Designing a minibinder against Pseudovibrio RecX

The target was the regulatory protein RecX from Pseudovibrio, possibly a single domain of it: MTPERRRKYLKNAAAYYLSRHAASEEHLRRILGRKAIRRAQEHEQDPEDWHDDVGAIVNWFVEQGFVNDAEYARSKANMGLVRGKSARRLEQELKAKGVDSSTAREAMANSDHEDDIACIRFARRRRLGPFGRGDTEDETREVARFARAGFGFDTIRRVRALTREEAEDALLDGVMP

The starting minibinder had this sequence: MSEEEKKEKIEIALLKIIMEIKKLVGKIIEILAKKGKGSPGVLFVLKEEVNRIFRRALYVVIFISNNADDDDDDDDR

All structures and outcomes described here were computed, and none was confirmed by experiment.

1. The first design carried R56L and was predicted to bind worse than the starting binder, which remained the baseline, the best design so far. On the binder's second helix, R56 had rested against target S19. With leucine there, the binder could not be placed reliably, so one can only infer that this polar spot favored arginine's reach or polarity.

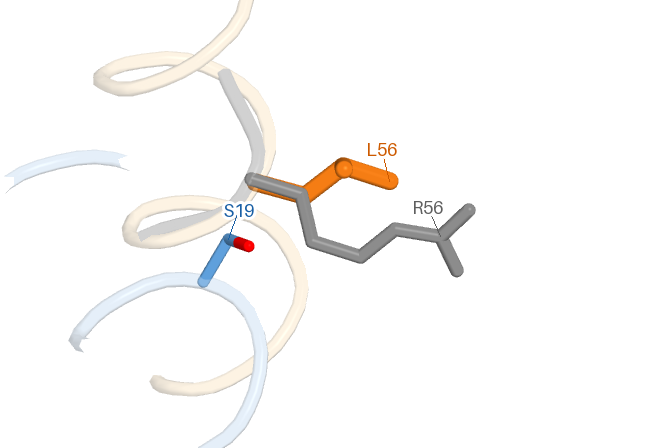
R56L beside target S19, with the old side chain in gray, the new one in orange and the target in blue. Dashes in these pictures mark polar contacts in a single prediction; some don't hold up in repeat predictions, and the text doesn't count them.

2. With D74L, in the binder's acidic tail, predicted binding was about the same, and the baseline stayed. The aspartate had formed a salt bridge with target R39, whereas leucine found no lasting partner. That bridge probably contributed little, as is common for charge pairs on flexible loops.

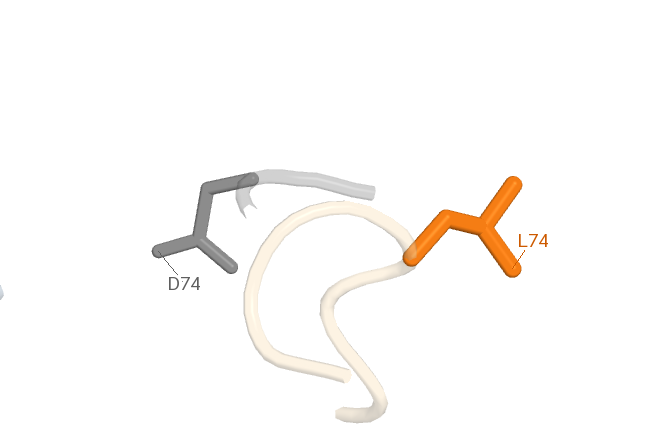
D74L, with the old binder laid onto the new pose and no target residue near enough to draw.

3. The replacement L15K gave weaker predicted binding and was dropped. L15, on the binder's first helix, had nestled against target W60 and F66, and the lysine design had no dependable binding arrangement. A charged amine was plausibly a poor substitute for leucine on this hydrophobic surface.

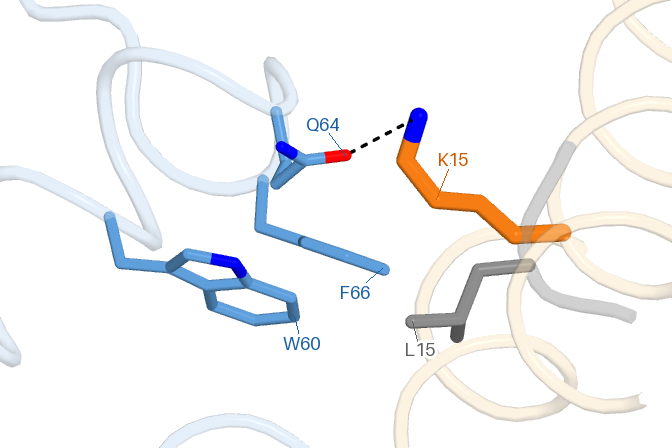
L15K with target W60, Q64 and F66.

4. At the same position, the L15F design was predicted to bind far more weakly than the baseline. Leucine's contacts with target W60 and F66 again gave way to an uncertain complex, although phenylalanine is also hydrophobic. Together with the lysine result, this suggested that size and shape mattered as well as polarity. Leucine stayed.

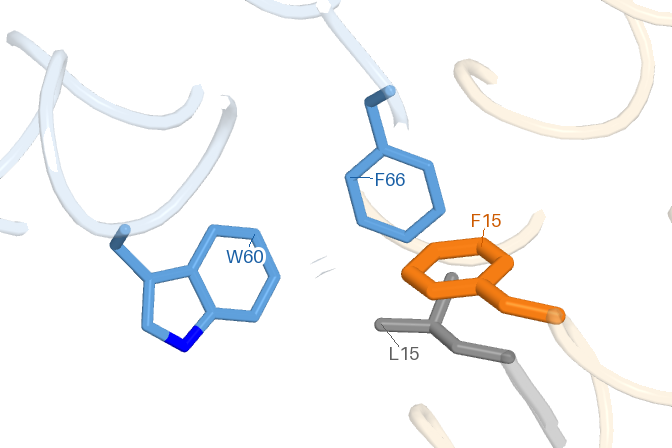
L15F with target W60 and F66.

5. The L15F/D74R design was expected to be a much weaker binder and was set aside. It changed the leucine facing target W60 and F66 and reversed the charge that had paired with target R39. No trustworthy arrangement emerged. Because L15F alone had caused a large loss, this said little about D74R.

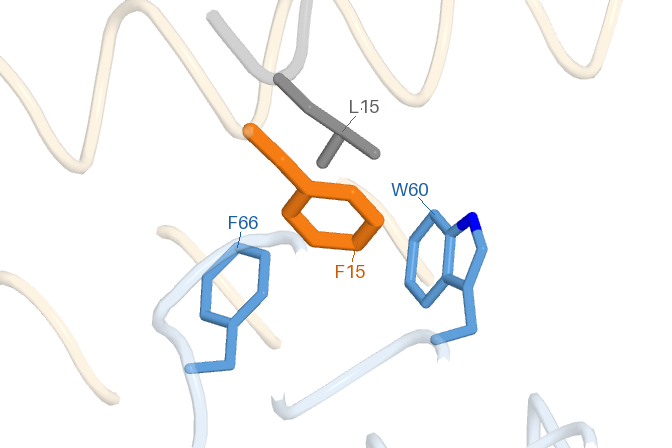
The L15F replacement of this design, with target W60 and F66.

6. Next came M19Q/F44L, which was predicted to bind more tightly and became the baseline. On the first helix, Q19 kept methionine's contact with target F66, and its amide added a hydrogen bond to the backbone of target Q64. On the second, F44 had lain against target N78 and M79; the smaller leucine met N78, V82 and D112, while binder E48 gained contact with target M79. Either the hydrogen bond or the repacking could have helped, since neither replacement was tried alone.

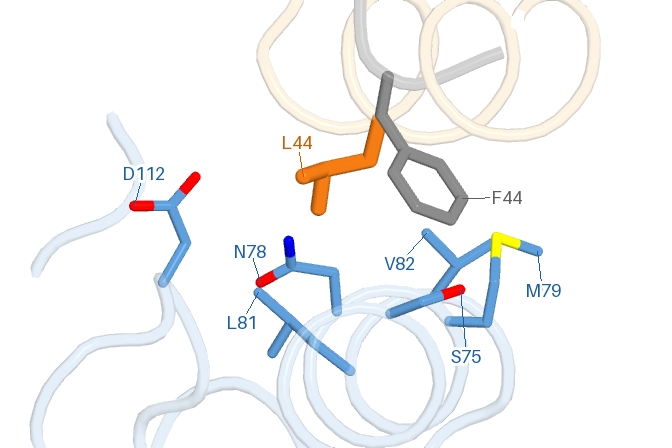
F44L among target S75, N78, M79, L81, V82 and D112.

7. K6E left predicted binding essentially unchanged and was not kept. Neither lysine nor glutamate at this early position in the binder's first helix engaged the target consistently, which probably explained why a full charge reversal was tolerated.

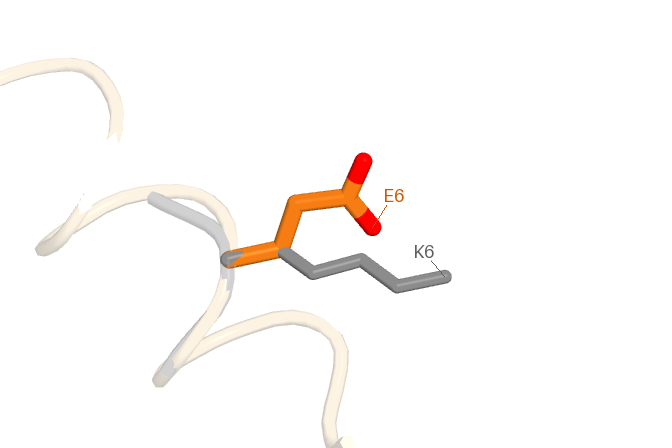
K6E, with no target residue close enough to show.

8. The E11Y/Q19Y/A68Y/R77F design was predicted to bind worse, so the baseline held. Y11 gave up the salt bridge to target K11, although binder E8 formed one instead. Y19 traded its contacts with target Q64 and F66 for a hydrogen bond to E71. Y68, on the second helix, only grazed the target, and F77 in the tail brushed target Y16 instead of R39. Binder L15 also lost target W60, and binder D70 its bridge to target K8. The new rings apparently offered less than was lost, though no single one could be blamed.

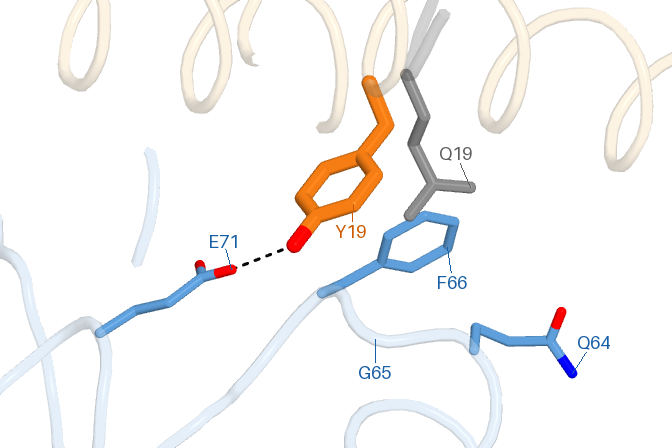
Q19Y with target Q64, G65, F66 and E71.

9. For I62R/F63Y, predicted binding was far weaker, and both replacements were discarded. On the second helix, I62 had sat among target K11, A15, W60 and F61, while F63 had only skimmed target N12. The new complex could not be modelled with confidence. Putting arginine's charge into a largely hydrophobic site beside a lysine was the likelier cause, though it was not tested separately.

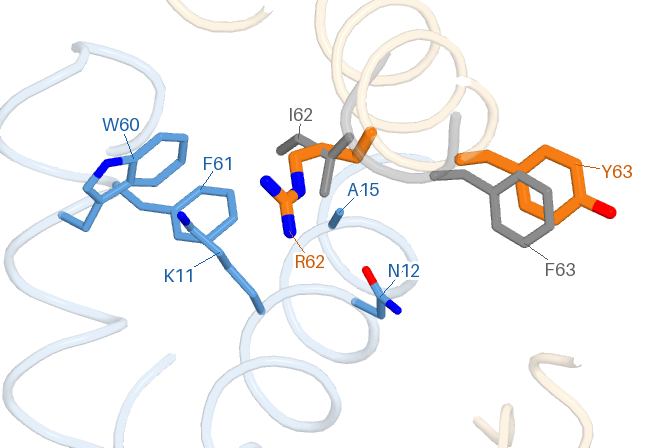
I62R/F63Y with target K11, N12, A15, W60 and F61.

10. The F54A design was expected to be a stronger binder and took over as the baseline. F54, on the second helix, had made no persistent target contact, and alanine only just reached target F66. Elsewhere, binder E11, L15 and I18 gained contacts with target W60, Q64 and F66, respectively, while binder I62 lost target F61 and binder D70 its bridge to target K8. Removing a bulky ring may have let the first helix settle closer to the target.

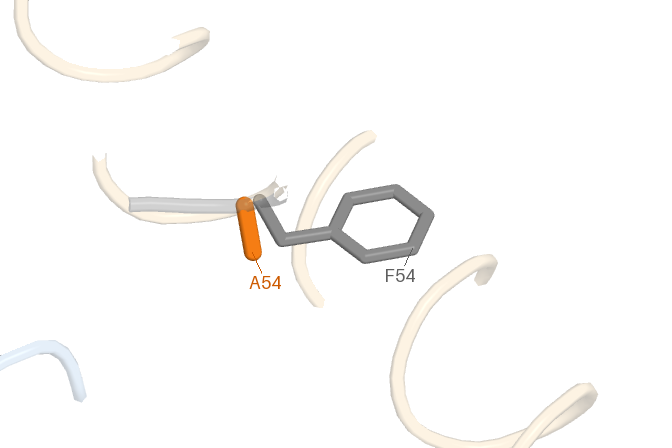
F54A, with no target residue within drawing range.

11. E11R made predicted binding much weaker and was not carried forward. The glutamate on the first helix had formed a salt bridge with target K11 and leaned on target W60. Arginine instead put a positive charge near that lysine. Binder L15, L58 and D69 also lost contacts with target Q64, L18 and K8, respectively, suggesting that turning attraction into repulsion disturbed the wider interface.

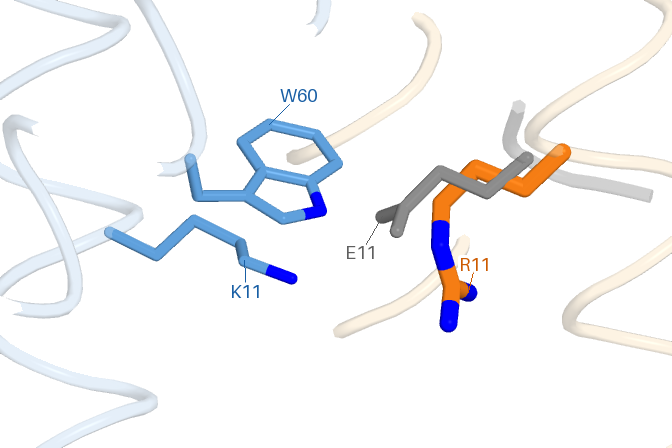
E11R with target K11 and W60.

12. The A33K design was predicted to bind about as well as the baseline, which stayed in place. Alanine, late in the first helix, had no regular partner, while lysine reached target D112 to form a salt bridge. The cost of drawing both charges away from water may have offset their attraction.

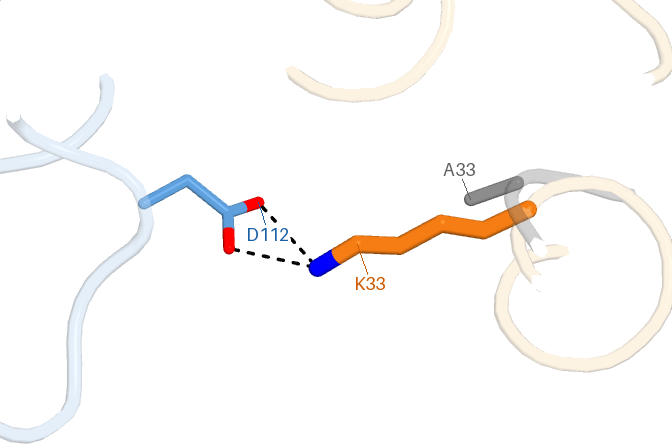
A33K with target D112.

13. With I12G/L44E/E48K/R56P, the design was predicted to bind far worse and was dropped. Binder I12 had lightly touched target W60 and Q64, and L44 had rested on target N78 and V82. Binder E48 had hydrogen-bonded to target S75 and lain against M79, and R56 had met target S19. No reliable complex remained to separate the effects. Glycine and proline could have destabilized both helices, and the new charges could have spoiled the fit around target S75 to V82.

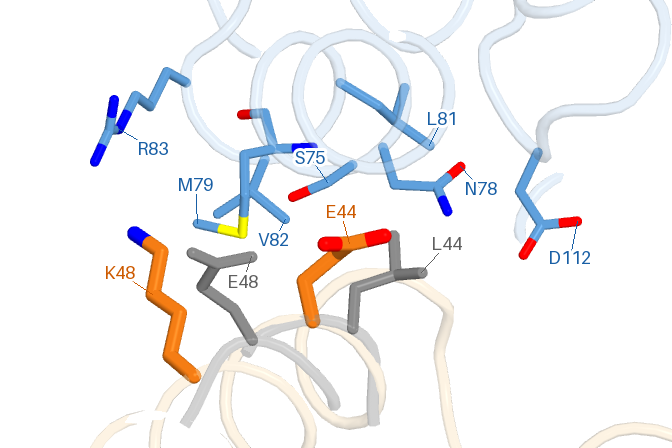
L44E/E48K laid onto the earlier design's pose, with target residues including S75, N78, M79, V82 and D112.

14. Predicted binding was much weaker with I62M/N66S, both on the second helix, and the baseline held. Methionine retained isoleucine's contacts with target A15 and W60 but lost K11. Serine lacked the backbone hydrogen bond that had linked N66 to target K8. Binder D69 came to rest against K8, while binder E11 lost target W60. Isoleucine's branched shape, asparagine's anchoring or both may have mattered, despite the conservative look of these replacements.

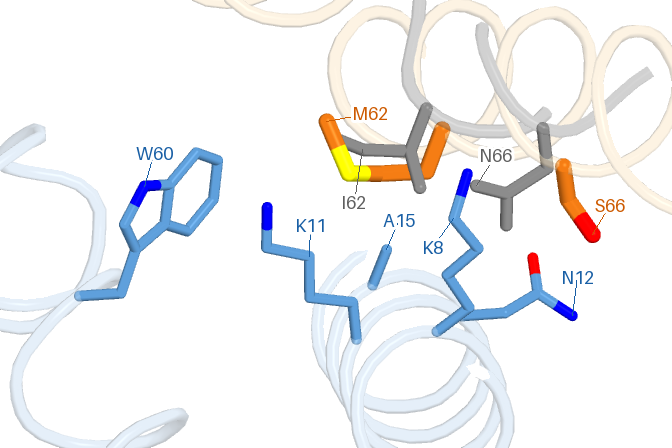
I62M/N66S with target K8, K11, N12, A15 and W60.

15. E4R/D69F made no appreciable difference to predicted binding and was not retained. On the first helix, the binder's E4 had sat near the like charge of the target's own E4, while D69 in the tail had bridged to target K8. Neither new residue held a target contact. Losing a repulsion and an attraction may have balanced out, or both may have been minor.

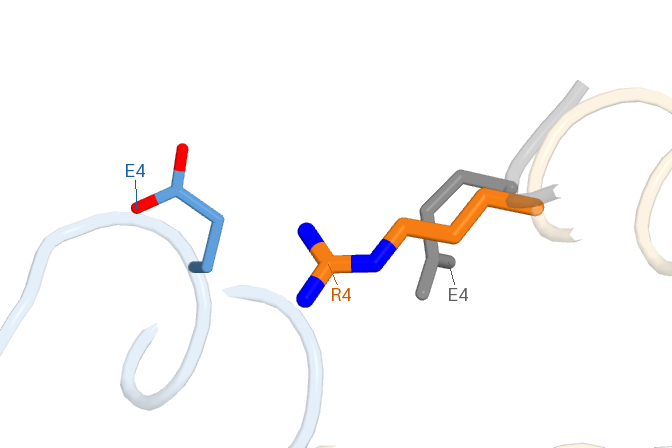
Binder replacement E4R with the target's E4.

16. The A33K/N51H/L58M/D76A design was predicted to bind better and became the baseline. K33 again paired with target D112. On the second helix, H51 lay against target E71, where asparagine had lacked a stable contact, and M58 kept leucine's contacts with target L18, F61 and F66 while adding A15. Binder I62 regained target F61, and position 76 in the tail stayed unengaged. Since A33K alone had been neutral, fuller packing by histidine or flexible methionine was a plausible explanation, but neither was isolated.

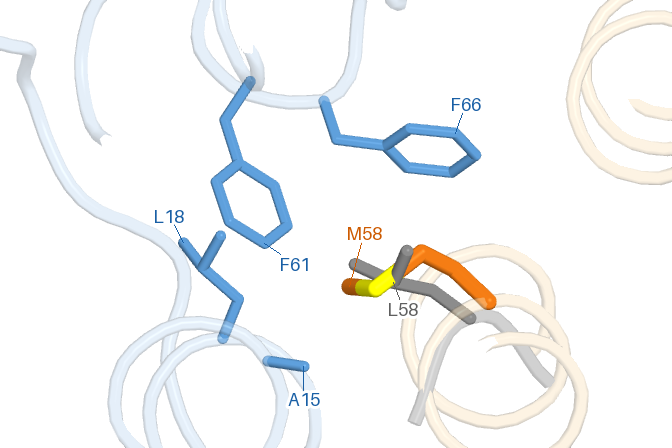
L58M among target A15, L18, F61 and F66.

17. The P40I/L44K/R55E/M58S design was expected to be a far weaker binder, leaving the baseline unchanged. Along the second helix, P40 had grazed target L172, D173 and G174, and L44 had met target N78, V82 and D112. R55 had hydrogen-bonded to the backbone of target L18 and lain against L18 and A22. The new binder's placement was uncertain. Glutamate could not donate arginine's hydrogen bond, and serine probably left methionine's hydrophobic site unfilled, but each replacement's share was unknown.

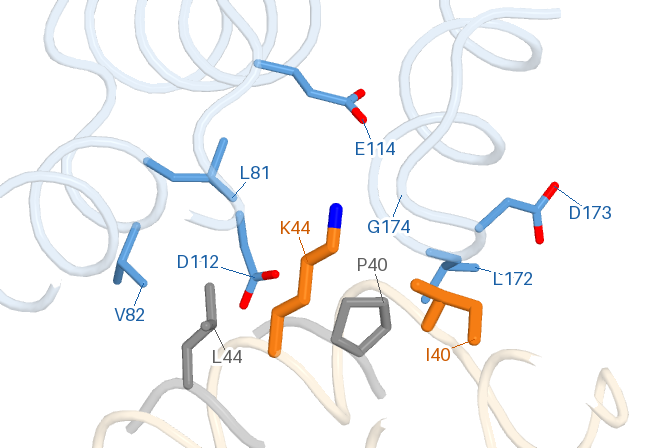
P40I/L44K with target residues including V82, D112, L172, D173 and G174.

The best overall was design 16, which carried M19Q/A33K/F44L/N51H/F54A/L58M/D76A. It was predicted to bind far more tightly than the starting binder, through a confidently modelled interface.

Its sequence was: MSEEEKKEKIEIALLKIIQEIKKLVGKIIEILKKKGKGSPGVLLVLKEEVHRIARRAMYVVIFISNNADDDDDDDAR

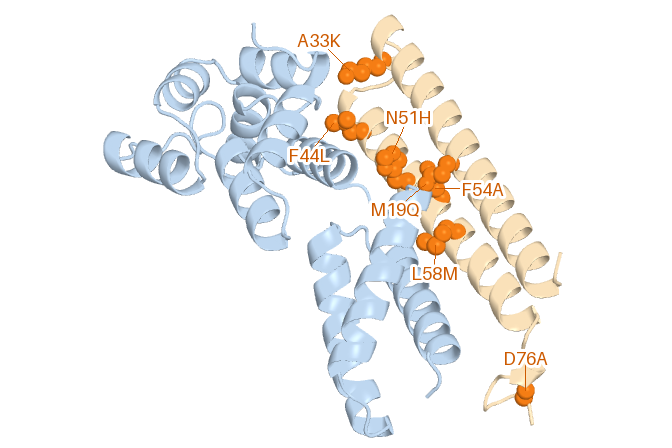
The whole final complex, with the target in pale blue, the binder in pale orange and side chains that differ from the start as orange spheres.

The predictions favored two helices covering the target's hydrophobic patch of A15, L18, W60, F61 and F66 with nonaromatic side chains: leucine at binder position 15, isoleucine at 18 and 62, and methionine or leucine at 58. Nearby, a small alanine at 54 was preferred to phenylalanine. Binder Y59 also covered target A15, Y16 and S19, although it and I18 were never varied.

Around that core, the predictions favored matched polar partners, most clearly an acidic residue at binder position 11 facing target K11. The best design also used Q19 and R55 for hydrogen bonds to the target backbone, and paired binder R56 with target S19, N66 with target K8 and N12, K22 and H51 with target E71, and E48 with target S75. Binder L44 extended the packing to target N78 and V82. Most of these assignments rested on modelled contacts or combined replacements.

The predictions argued against lysine or phenylalanine at binder position 15, a positive charge at 11 and leucine at 56. With less certainty about the individual causes, they also disfavored altering I62 and N66, charging position 44, reversing the charges at 48 or 55, shrinking 58, and introducing glycine or proline within the helices. Adding or removing a peripheral salt bridge did little for predicted binding on its own.